# Substitutions in a nanobody against SecA

The target is the preprotein translocase subunit SecA from Bacillales.

Target sequence: MRTISASEILDGKSIKYIDVFGIQDNIALKSKYEGKTYWIYDYYCMHAACHCDDVYLKFIEEDENSKATGRHFGVRKSFKNGEMVIEDRNLSEQKANEVAAEALNYSPEVVELFKQRYAQMKLEGHNIITKESKTPIINENVIGRNDPCTCGSGKKYKKCCGIA

Starting nanobody, numbered sequentially along the chain: EVKLVESGGGLVQPGGSLRLSCAASGFTFSDWYMGWYRQTPGKQRDLVADISNTDITNYGDSVKGRFTISRDNTKNTVYLQMNSLKPEDTAVYYCAAEEESGITMVYWGQGTQVTVSS

Folding the sequences together gives this model.
Amino acid sequence: MRTISASEILDGKSIKYIDVFGIQDNIALKSKYEGKTYWIYDYYCMHAACHCDDVYLKFIEEDENSKATGRHFGVRKSFKNGEMVIEDRNLSEQKANEVAAEALNYSPEVVELFKQRYAQMKLEGHNIITKESKTPIINENVIGRNDPCTCGSGKKYKKCCGIA
Amino acid sequence: EVKLVESGGGLVQPGGSLRLSCAASGFTFSDWYMGWYRQTPGKQRDLVADISNTDITNYGDSVKGRFTISRDNTKNTVYLQMNSLKPEDTAVYYCAAEEESGITMVYWGQGTQVTVSS
């Protein structure tokens, strides 16, 4: 767990769930593919005014002996339409797509967990910003409506964090 | 609610033995993978052993030949028999449970302390 600042939130960075809340619910996430294990860390935009409606999932590979391989990739997954975008990879795009397709071949319970955590992260982000209410909210004033959103969703600001 | 309760930890001399137990509830135990992990302060949790729903086992390199994982589906319990214990086996041991499909939620117990010391 670490302290999250209002400036991080307003900069639109996706923030790791366990950095905010820890593993206090005693749940971790993983997937297996072709004898390898992928530990999965879920990241959310904490900006309460942002309607990105997605989760960023970072996959960290281990081999069959549970040793880190150094390989990783990210997946941005939409709650609205299920669209996936592979990001931040150091293995082939084909391999990342295969692993992500297998992992995201769904449990409804996992989707519900992500939605619940999304709501928790938005609420906590709101609480952090309101406690720092004497600090001006400058980031919204410098971002144009049609600019890429700062949360990393790839959406236009007006369609994501800029929705009031 | 998935619940895992570890027991059987304690203090033991080098070369000694312990048997850990993990009582499980809140899921169909016979359908799930069970495992043991351990953690020392300042380090991440390391796999010790796991056992599939069909009794296929896997072991961390440092415990192969000394530790044995087993399960009793009638008691909803997984066991870790630890023999030839060494000081480097000192850790908190966590029971883990997971269903095998897609992204899997891995559930943890609260842990049991094992200390190997003269």

Every structure and every change in binding described here is a prediction, and none has been measured.

1. E98W, in the nanobody's CDR3, is predicted to be beneficial. The glutamate lies against K30, on a strand of the target, and forms a salt bridge with it. Tryptophan gives up the bridge but still rests on the lysine, and nanobody T104 now closes against K30 too. Covering the lysine's long aliphatic stem with a broad ring is probably worth more here than pairing its charge. This variant becomes the parent.

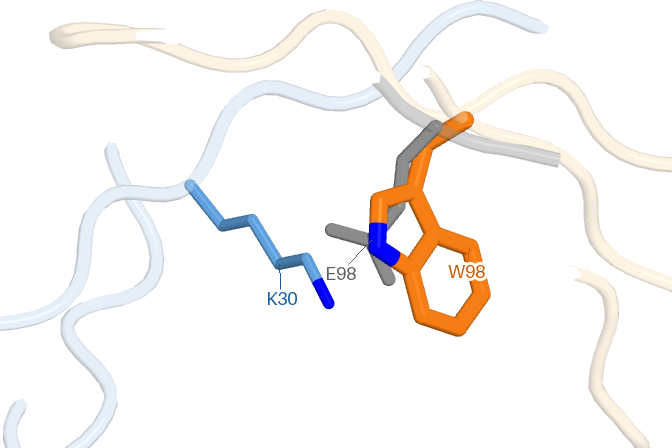
E98W beside target K30, with the old side chain in gray, the new one in orange and the target in blue. In every panel, a dashed line is a polar contact in that particular model; the text counts only contacts that most of the models share.

2. With S101G, also in CDR3, computed binding goes down. The serine only grazes target loop residues Y106 and S107, and glycine keeps no lasting contact. So little is lost directly that the cost may lie in a more flexible CDR3. S101 stays.

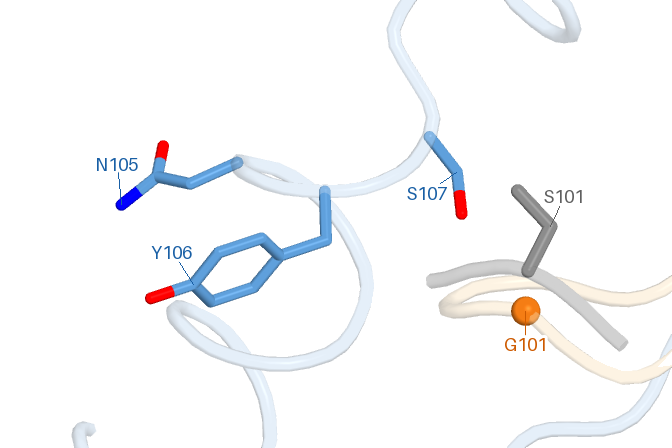
S101G with target N105, Y106 and S107.

3. G102Q, at the next CDR3 position, underperforms the parent in silico. The glycine sits lightly against target K30, S31, E102, A103 and N105. Glutamine hydrogen-bonds to S31 through its own backbone and also bonds to the backbone of N105, but neighbouring nanobody I103 loses its main-chain hydrogen bond to target A103. The new bonds apparently do not repay that disturbance, and glycine is kept.

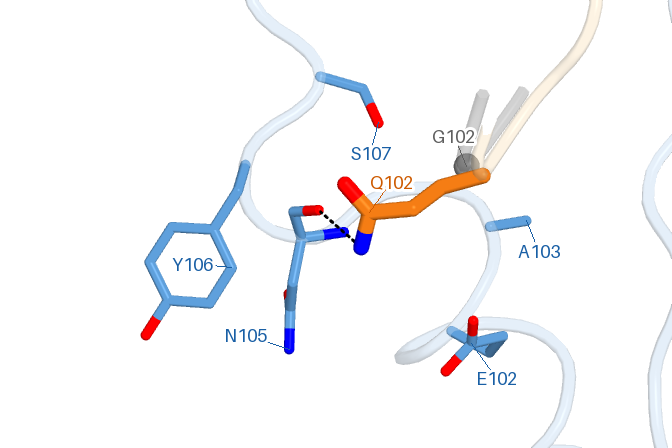
G102Q near target E102, A103, N105, Y106 and S107.

4. The modelled interface deteriorates sharply with Y107D, at the end of CDR3. The parent's tyrosine leans on I27 in a target strand, whereas the aspartate variant cannot be placed reliably on the target. There are thus no new contacts to interpret, though a short, charged side chain is a plausible mismatch for an isoleucine surface. The substitution is dropped.

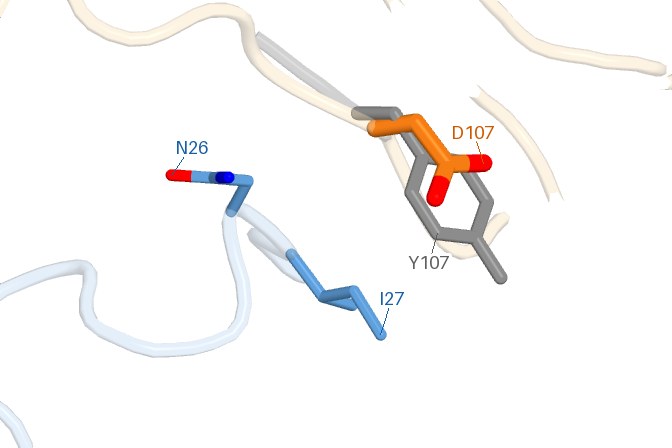
Y107D with target N26 and I27.

5. G102I makes the modelled interaction much weaker. Where glycine makes only glancing contacts, isoleucine presses on target E102 and forms a backbone hydrogen bond to S31. Nanobody I103, however, again loses its bond to target A103, and also its contact with L29. Since a polar and a hydrophobic replacement both unsettle I103, the loop probably needs glycine's small size or backbone freedom. The parent is unchanged.

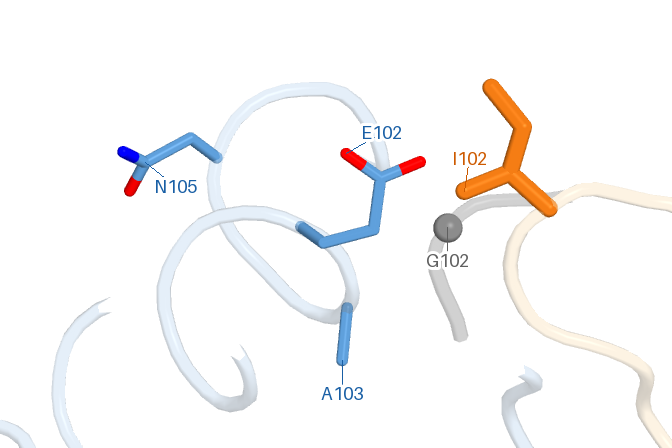
G102I alongside target E102, A103 and N105.

6. Computed binding goes up with Y33D, in CDR1. Neither tyrosine nor aspartate makes a persistent contact with the target, and the only change elsewhere is that nanobody M105 stops touching target L29. The contacts do not explain the gain. D33 is carried forward with W98 in the new parent.

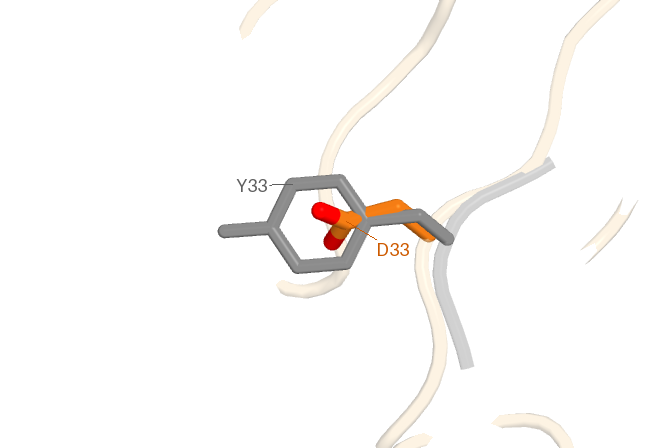
Y33D, with no target residue near enough to be drawn.

7. Y107T is predicted to be deleterious. Threonine merely brushes target N26 and I27, where tyrosine sits firmly on I27, so it is probably too short to cover that surface. Nanobody M105 regains its contact with target L29, but this does not rescue the variant, and Y107 remains.

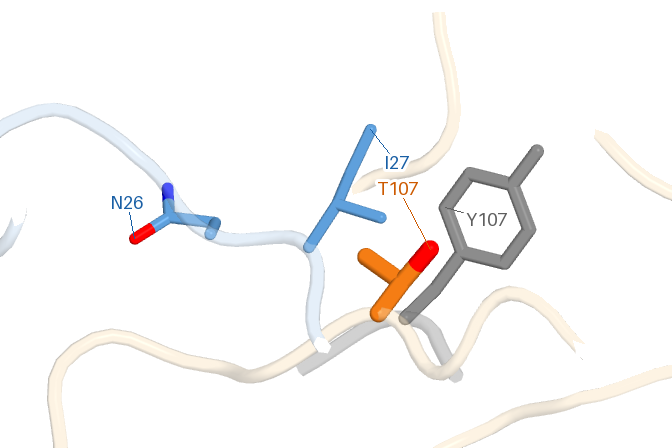
Y107T next to target N26 and I27.

8. The Y107Q variant underperforms in silico. Glutamine does reach target I27, as tyrosine does, and nanobody M105 again picks up target L29. Simply touching I27 seems insufficient, and a flexible polar amide may cover it less well than a rigid ring. The parent stands.

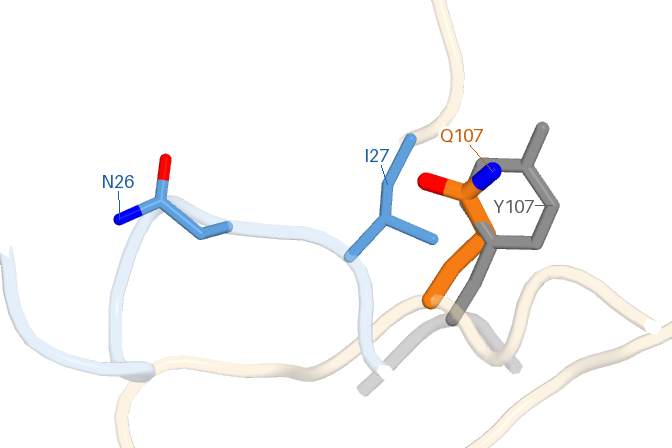
Y107Q shown with target N26 and I27.

9. With I103N, in CDR3, computed binding falls steeply. The isoleucine nestles among target L29 and I40 from the strands and A103, L104, V110 and F114 from the helices, while its backbone bonds to that of A103. With asparagine, no dependable binding arrangement emerges. The two side chains are similar in size, so the likely problem is putting a polar amide into a hydrophobic pocket that anchors the loop. I103 is retained.

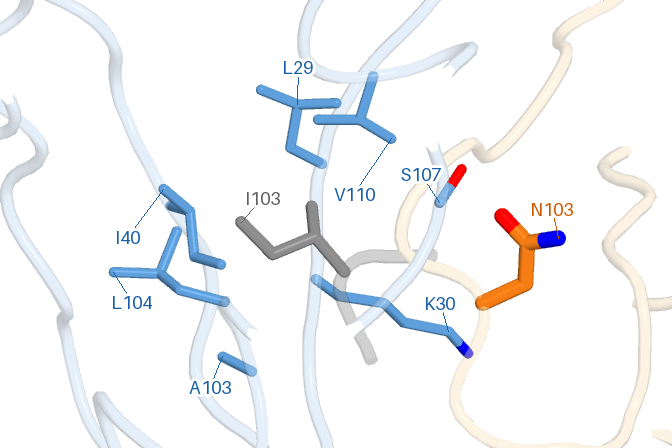
I103N laid onto the parent's pose, among target L29, K30, I40, A103, L104, S107 and V110.

10. The modelled interaction gets weaker with Y107L. Leucine keeps the contact with target I27 and nothing shifts elsewhere, so the contacts alone offer no explanation. Leucine is amply hydrophobic, which suggests that tyrosine contributes something more, perhaps its flat shape. The variant is set aside.

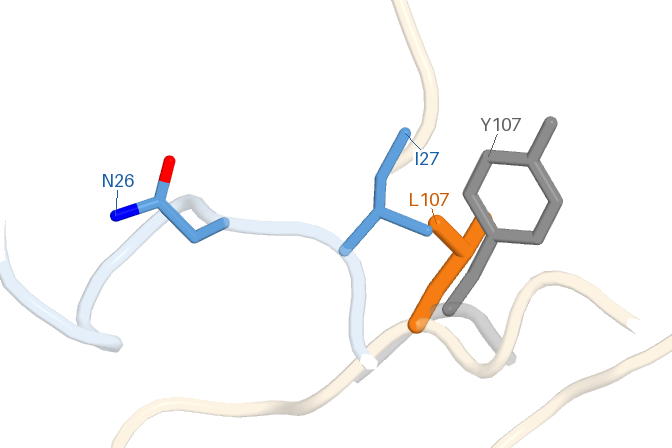
Y107L beside target N26 and I27.

11. W98E, which restores the starting residue, is predicted to be deleterious. Glutamate recovers its salt bridge to target K30 but does not replace the packing that tryptophan provides. This agrees with the first variant, now with D33 present, and supports the idea that position 98 does more by covering the lysine than by neutralizing it. W98 stays in the parent.

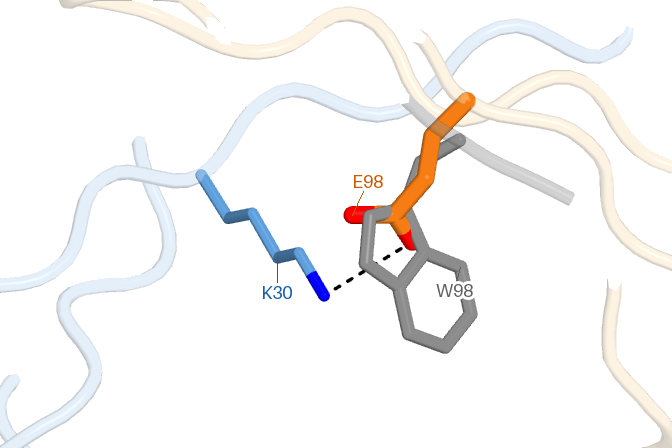
W98E with target K30.

12. The modelled interface improves with T104E, in CDR3. Threonine lies against target K30 and shares a main-chain hydrogen bond with it. Glutamate preserves both interactions and adds a salt bridge, the likely source of the gain, while nanobody I103 trades target L104 for Y106. The lysine now has a charge partner at 104 without giving up the tryptophan at 98. This variant becomes the parent.

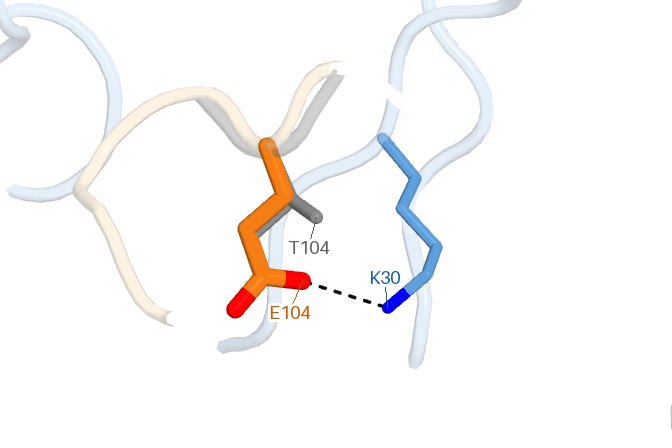
T104E next to target K30.

13. M105R, one residue further along CDR3, underperforms the parent by a wide margin in silico. Methionine fits among target I27, E109, V110 and L113. Arginine keeps I27 and V110 and adds L29, but loses E109 and L113, forming no salt bridge with that glutamate. Nanobody I103 also regains target L104. The penalty probably comes from placing a bulky charged group in a largely hydrophobic site, and methionine is kept.

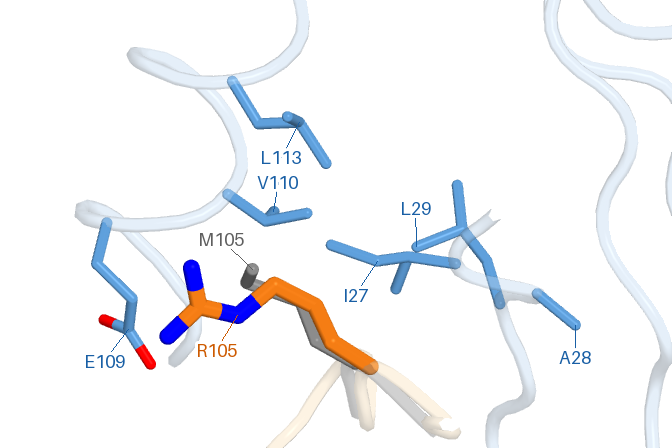
M105R among target I27, A28, L29, E109, V110 and L113.

14. N58R, in CDR2, is predicted to be neutral. Asparagine skims target E64, and arginine extends that light contact to T37 and S66 without forming a salt bridge. In CDR3, I103 swaps target Y106 for L104 and gains a backbone hydrogen bond to S107, while M105 picks up target L29. These shifts bring no clear net benefit, and the parent keeps N58.

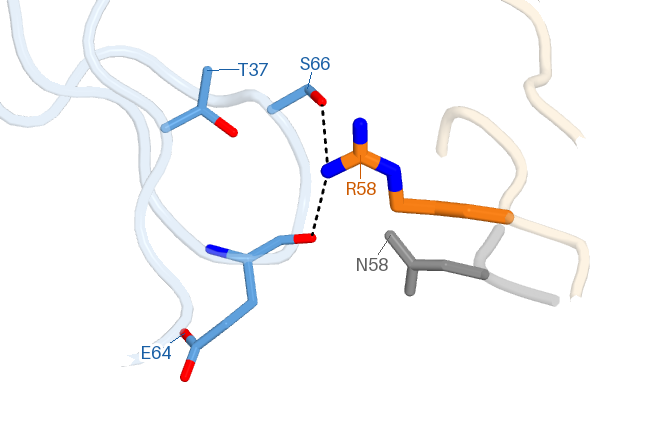
N58R near target T37, E64 and S66.

15. Computed binding is about unchanged with Y107H. Histidine rests on target I27 as tyrosine does, while nanobody I103 gains target L104 and loses Y106 and F114. Histidine matches tyrosine where aspartate, threonine, glutamine and leucine fall short, which points to a flat aromatic ring as the useful feature. With no advantage, the substitution is not carried forward.

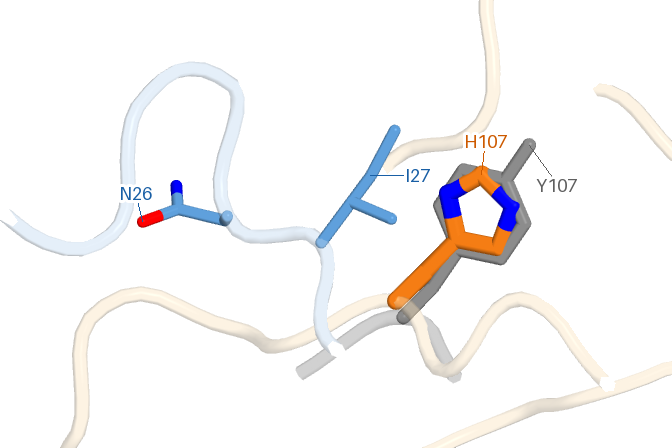
Y107H alongside target N26 and I27.

The best design overall is Y33D/E98W/T104E, which far outperforms the starting nanobody in silico and has a confidently predicted interface.

Final sequence: EVKLVESGGGLVQPGGSLRLSCAASGFTFSDWDMGWYRQTPGKQRDLVADISNTDITNYGDSVKGRFTISRDNTKNTVYLQMNSLKPEDTAVYYCAAWEESGIEMVYWGQGTQVTVSS

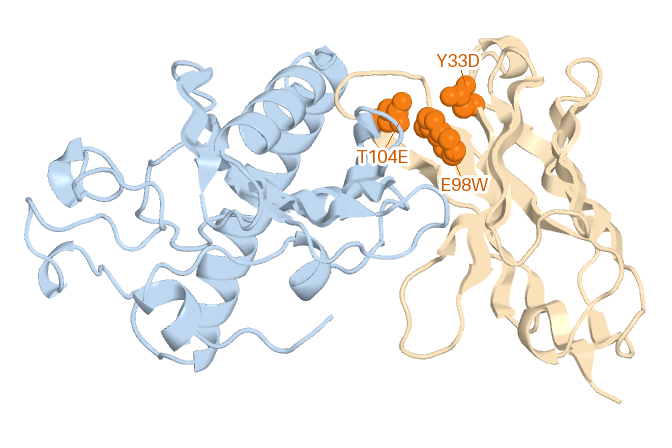
The whole final complex, with the target in pale blue, the nanobody in pale orange and the side chains of Y33D/E98W/T104E as orange spheres.

Against this target, the predictions favor a binder whose CDR3 runs alongside target residues N26 to K30. Nanobody E104, V106 and the framework residue W108 make main-chain hydrogen bonds to target K30, A28 and N26, respectively. Nanobody V106, W108 and Y37 also gather around target W39, while framework L47 and D61 meet target S66 and N65. The side chains at 37, 47, 61, 106 and 108 are never varied, so their preferences remain open.

Among the tested nanobody positions, the predictions favor hydrophobic side chains at 103 and 105, where isoleucine and methionine fit between the target's strands and helices. They also favor glycine at 102, apparently to keep I103 seated, and an aromatic ring at 107, either tyrosine or histidine, over target I27. Target K30 is best served by tryptophan at 98 for packing and glutamate at 104 for charge. Aspartate is preferred to tyrosine at 33, for no evident structural reason, and arginine at 58 offers no gain.

The changes predicted to cost most, and so to be avoided, are a polar residue such as asparagine at 103, arginine at 105, aspartate at 107 and isoleucine at 102. Other non-aromatic residues tried at 107, glutamine at 102 and glycine at 101 are also disfavored. An added hydrogen bond or salt bridge appears to help modelled binding only when the existing packing and backbone pairing largely survive.